Target, a winged helix DNA-binding domain-containing protein from Actinomycetes: MSVTEPTADALPQLEQLLLDPTRLTIVSLVSATNWCEFAFVRANAQLSDSALSKQLTTLGGAGLVEIRKGYVGRRPRTWVRATPAGRERLRTHLAGLQQIADRAQQAAAGLPDDDTDPGTGTSAS

Starting binder, a 65-residue minibinder: SISEEELRIARRQVPILIRLFRRILELAERAERRDPDNEEAKEIRRRRSIELERAKRYRRRLEAV

In silico complex, binder last:
Amino acid sequence: MSVTEPTADALPQLEQLLLDPTRLTIVSLVSATNWCEFAFVRANAQLSDSALSKQLTTLGGAGLVEIRKGYVGRRPRTWVRATPAGRERLRTHLAGLQQIADRAQQAAAGLPDDDTDPGTGTSAS
Amino acid sequence: SISEEELRIARRQVPILIRLFRRILELAERAERRDPDNEEAKEIRRRRSIELERAKRYRRRLEAV
């Protein structure tokens, strides 16, 4: 009897950090362009300042985004972009979602008909 | 074949990607209005349109199971 104990083993084709919808949203947004202002990311991810700041710290520590702090005039500004590693791990994650969708379609198409040949077990995957 | 956890995660995440790809297309369109010669924005719009349609197909496949 096998059971799924660790989540990482249950989802080997997906990136663990990107299982969180908020992190998926942030990395997808900042991967589309170069440097994004914090306020722009916050508005498009629909987050509070503190929630976005916490997520950027996590993503930056994992190497998926680069955070640059500076000033425009006397106002502090924070800028974010995806790193090359962040772009690659997002691509891997999206490919994993595609594979899951493809397997779901194959499972639906591969179900036995009422042809009375149960248990052929020859479907892919 | 496909586990319940895989299906649950994909069903949750694919709609998020659809909304994001639409938003990214809007951002590229704004960039093109500011600079009609912005070839990068044009390419982003073209690529994300394809990805959006692909994600819509994934959602239909995931809901069929």

The binder lays two helices against a largely helical site. Its first helix runs from target I100 across L24 and L94 to F40, while its second meets the stretch from target Q98 to Q105. All structures and binding outcomes here are computed, not measured. Mutations always refer to the binder, and each mutant is compared with the working design, the best one so far.

We begin with S1→N + A10→I. S1 makes a backbone hydrogen bond to target R103, and A10 sits against target I100. This mutant is predicted to bind much worse. N1 keeps the bond and I10 also reaches target A101, but the binder shifts: its first helix gains contacts while L62 and V65 lose theirs. The branched isoleucine may be too bulky here.

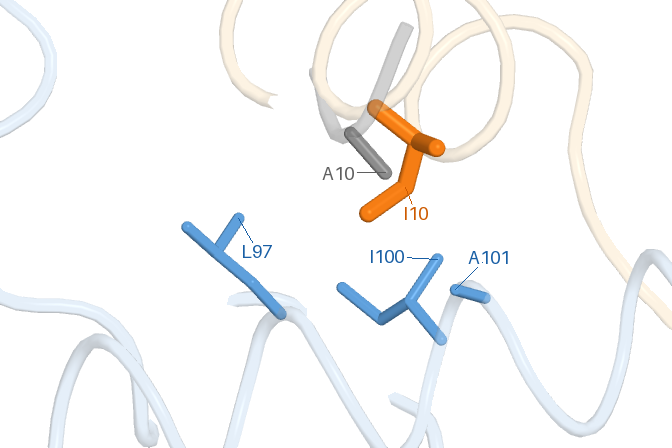
A10→I beside target L97, I100 and A101, with the old side chain gray, the new one orange and target residues blue. In every panel, a dashed line is a polar contact in that particular model; only those that persist from model to model count as bonds in the text.

In L17→N + F21→M, the leucine starts out against target L24 and L94, while the phenylalanine only grazes L94. Predicted binding is about unchanged. N17 retains just the L94 contact and M21 has no lasting partner, so neither original side chain seems essential.

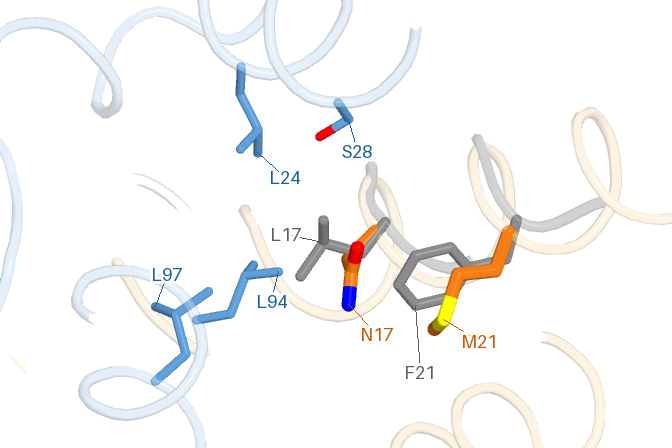
L17→N + F21→M with target L24, S28, L94 and L97.

A10→L + L62→V changes the residues resting on target I100 and A101, respectively. The pair is predicted to bind worse. L10 touches both target residues, but the shorter V62 loses its hold. Crowding at 10 or a gap at 62 could be responsible.

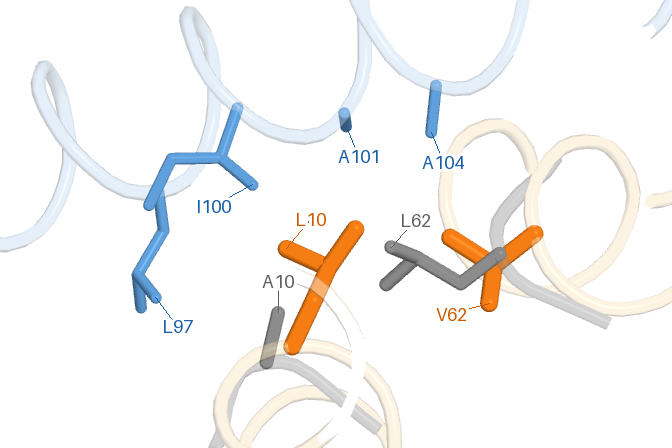
A10→L + L62→V near target L97, I100, A101 and A104.

E5→N + I24→V + L27→Y alters the residues touching target L11, A32 and F40, in that order. The prediction stays roughly level. N5 moves to target D9, V24 merely brushes target L29, and Y27 stays on F40. These outlying positions appear to have some latitude.

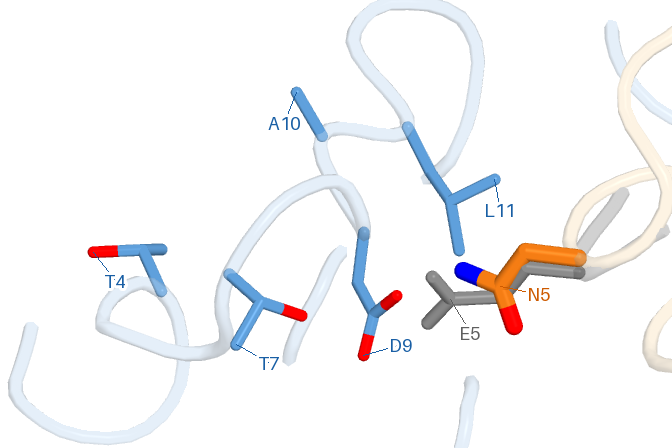
E5→N among target T4, T7, D9, A10 and L11.

Next is A10→E + L17→V, replacing the alanine on target I100 and the leucine on target L24 and L94. It is predicted to bind far worse, and the binder cannot be placed with confidence. A charge against nonpolar I100 is a plausible cause, though valine also suits a helix less well than leucine.

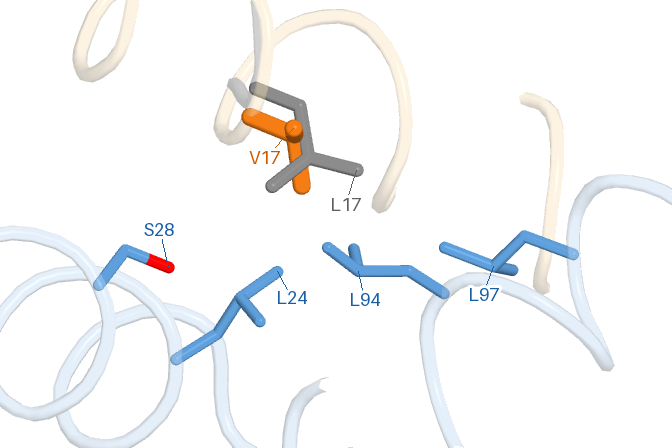
L17→V overlaid on the working design's pose, with target L24, S28, L94 and L97.

L7→M + V65→I changes two neighbors of target A104, which L7 skims and V65 rests on. The mutant is predicted to bind worse. Yet M7 now packs against A104 and I65 extends to target A108, so the contacts do not explain the decline.

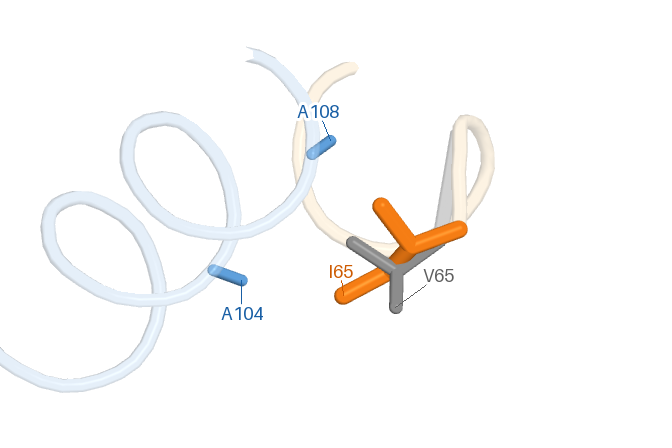
V65→I next to target A104 and A108.

With I2→L + L17→F, the outgoing isoleucine touches target I100 and A104, and the leucine target L24 and L94. Binding is predicted to be much worse. L2 adds target R103, and F17 adds target L90 and L97. The rigid ring may crowd this leucine patch, although the change at 2 could also be responsible.

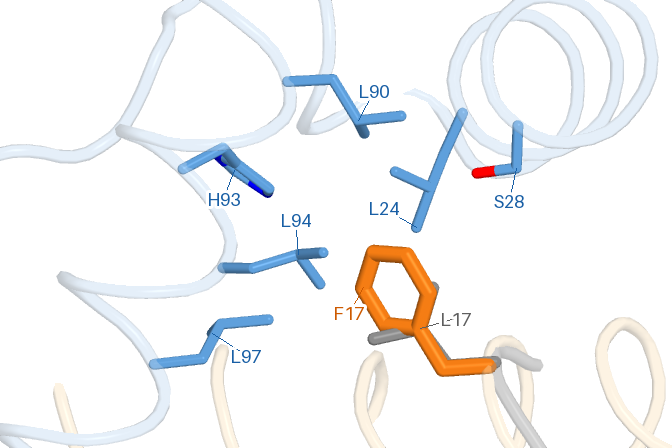
L17→F among target L24, S28, L90, H93, L94 and L97.

L27→T + L62→N swaps the leucines on target F40 and A101 for small polar residues. This one is predicted to bind far worse. T27 hardly reaches F40, N62 lets go of the target, and the contacts of binder S1 and A10 disappear too. Losing nonpolar packing at both ends of the site probably loosens the whole fit.

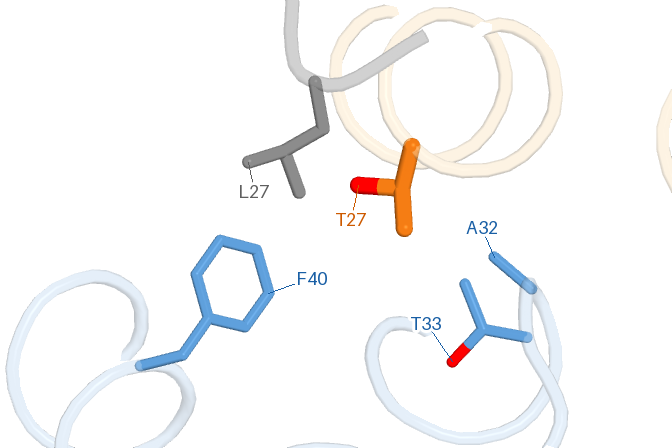
L27→T facing target A32, T33 and F40.

In I2→V + S3→T + E43→R, only I2 has steady partners, target I100 and A104. The mutant is predicted to bind better, and all three mutations enter the working design. V2 now lies on target R103 and A104, while T3 and R43 remain unengaged. The contacts offer no clear reason, and no single mutation can take the credit.

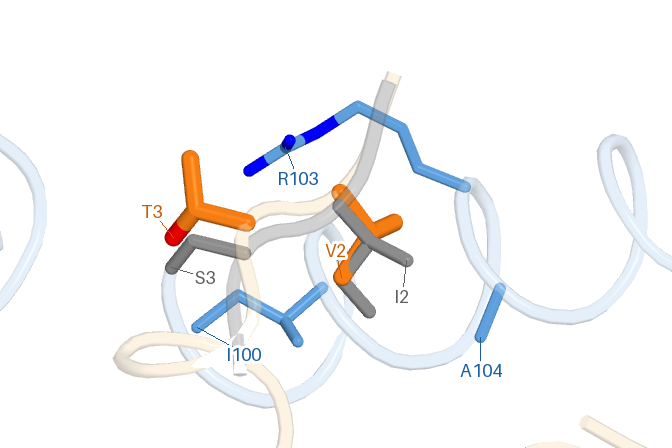
I2→V + S3→T near target I100, R103 and A104.

Y58→F + V65→I comes next. Y58 lies against target Q98 and A101 and hydrogen-bonds to Q98, while V65 touches target A104. The result is predicted to bind much worse. Both new residues keep the packing, but phenylalanine has no hydroxyl to bond with Q98. That loss may matter, though I65 also appeared in an earlier setback.

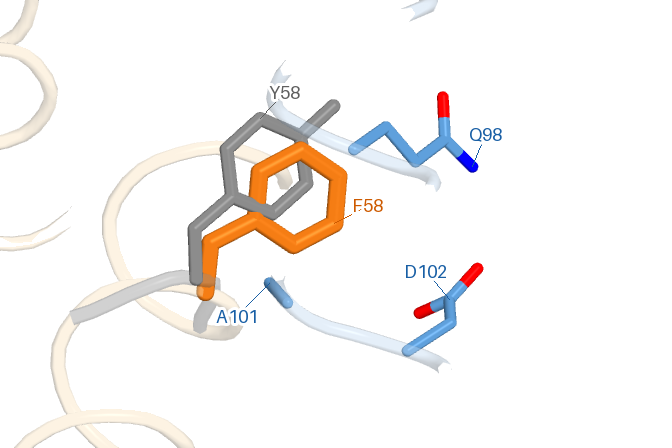
Y58→F with target Q98, A101 and D102.

Q13→S + V65→L changes that same valine on target A104, along with a well-connected glutamine. Binder Q13 hydrogen-bonds to target H93 and the backbone of target L18 and L19, and leans on target L24. The pair is predicted to bind far worse. L65 stays on A104, but S13 only touches target L97. Serine is probably too short to bridge the glutamine's polar partners.

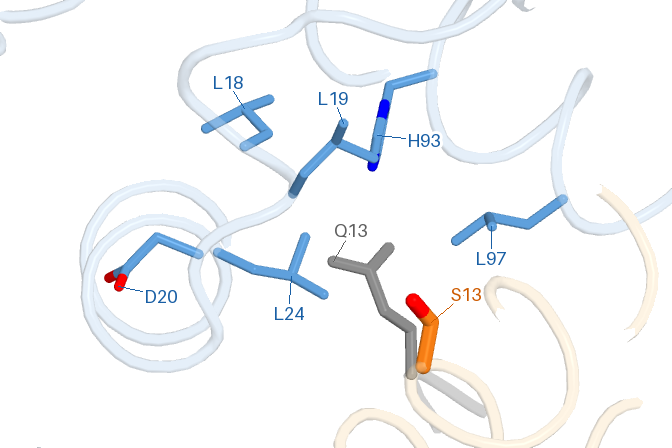
Q13→S surrounded by target L18, L19, D20, L24, H93 and L97.

Y58→H + L62→M replaces the tyrosine bonded to target Q98 and the leucine on target A101. Here the design is predicted to bind worse. Both keep their packing, but the Q98 bond goes, as does binder R61's contact with A101. As with phenylalanine, a ring that misses this bond may be insufficient.

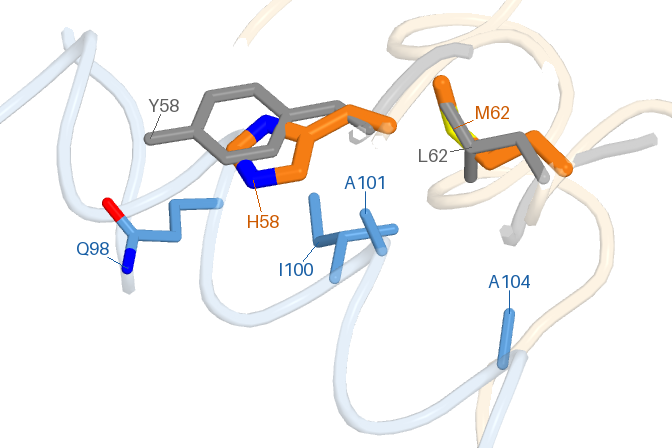
Y58→H + L62→M beside target Q98, I100, A101 and A104.

Q13→W + R43→M pairs the glutamine bonded to target L18, L19 and H93 with an arginine that has no regular target partner. It is predicted to bind much worse, and no reliable binding position emerges. Tryptophan is probably too large for this spot, and it cannot reproduce an amide's pattern of hydrogen bonds.

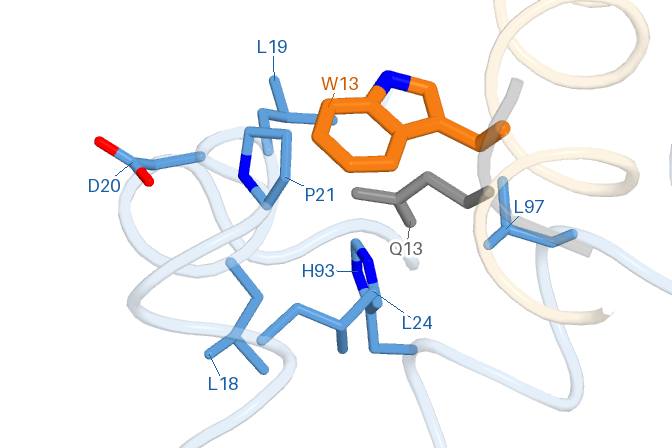
Q13→W with target L18, L19, P21, L24, H93 and L97.

R8→N + Q13→W combines the same glutamine swap with a change to another arginine lacking steady target contact. This mutant is also predicted to bind far worse, again without a dependable pose. The shared tryptophan is the likeliest cause in both cases.

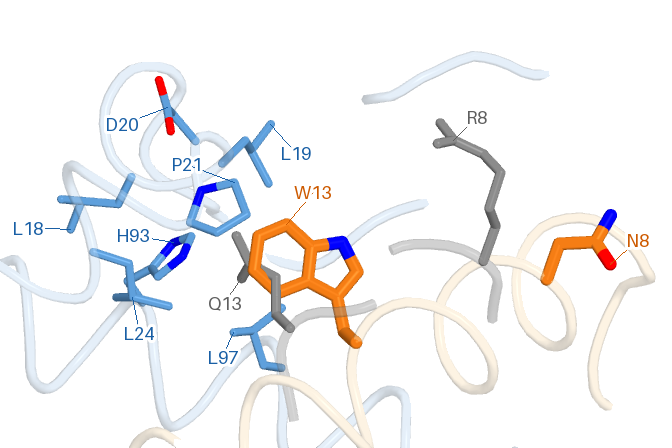
R8→N + Q13→W with target L18, L19, P21, L24, H93 and L97.

In Y58→W + R61→Q, the tyrosine bonds to target Q98 and touches A101. The arginine forms a salt bridge with target D102, bonds to Q105 and also touches A101. The pair is predicted to bind better, and both mutations join the working design. W58 keeps a hydrogen bond to Q98 while spreading onto target L94 and L97. Q61 hydrogen-bonds to D102 and Q105, and binder A10 leaves target I100. Wider nonpolar coverage with the polar partners still satisfied may explain the gain, though the two mutations are never tested apart.

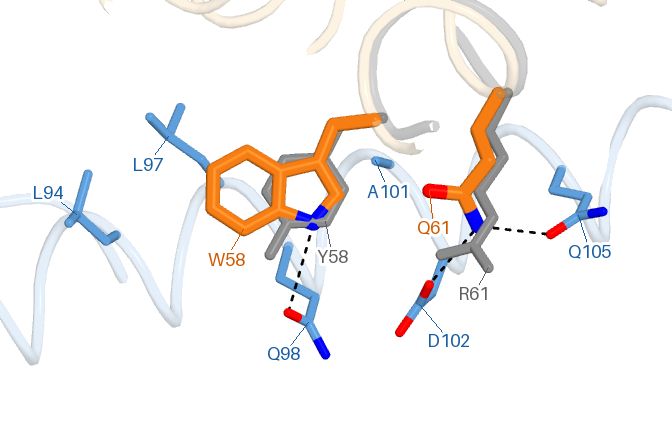
Y58→W + R61→Q against target L94, L97, Q98, A101, D102 and Q105.

Now take E6→F + I44→L + V65→T. Binder E6 forms a salt bridge with target R103, bonds to target Q13 and touches target L11 and I100. I44 grazes target A32 and T33, and V65 meets target A104. The trio is predicted to bind worse. F6 lies on target P12, L14 and I100, L44 on A32, and T65 on A104. The glutamate's polar links vanish, along with binder S1's bond to R103 and binder E40's to T33, and the new packing apparently does not compensate.

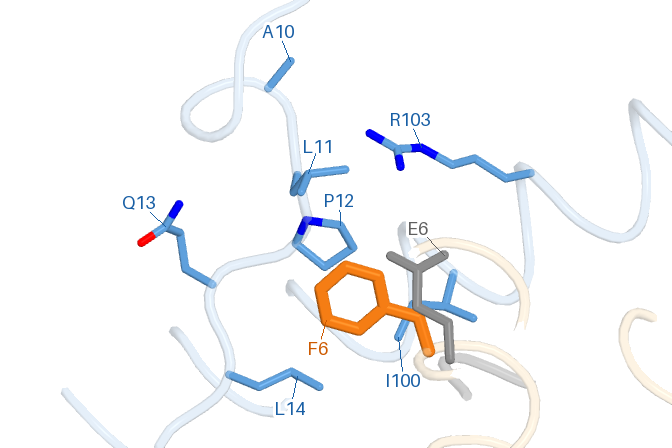
E6→F near target L11, P12, Q13, L14, I100 and R103.

The best design overall carries I2→V + S3→T + E43→R + Y58→W + R61→Q. It is predicted to bind far better than the starting binder, with a confidently modelled interface.

Final binder: SVTEEELRIARRQVPILIRLFRRILELAERAERRDPDNEEAKRIRRRRSIELERAKRWRRQLEAV

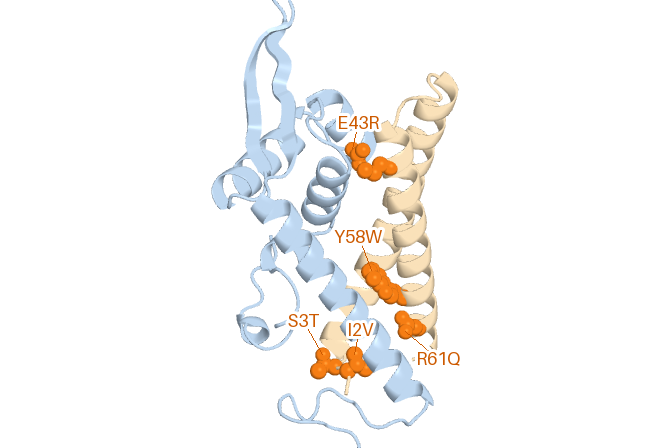
The final complex, with the target pale blue, the binder pale orange and side chains that differ from the start as orange spheres.

For this target, the predictions favor nonpolar packing held in place by well-positioned hydrogen bonds. The clearest preference is glutamine at binder position 13, bridging target H93 and the backbone of L18 and L19. They also favor tryptophan at 58, covering target L94 and L97 while bonding to Q98, together with glutamine at 61 for target D102 and Q105. Glutamate at 6, paired with target R103, looks worth keeping.

Around those anchors, the favored binder residues are a small alanine at 10, valines at 2 and 65 on target A104, leucine at 62 on target A101, and leucine or tyrosine at 27 on target F40. Position 17 tolerates leucine or asparagine, while mutants with valine or phenylalanine there fare poorly. Since every mutant combines changes, these preferences remain inferences. The predictions argue against bulk or charge at 10, serine or tryptophan at 13, rings at 58 that miss the bond to target Q98, and small polar residues at both 27 and 62.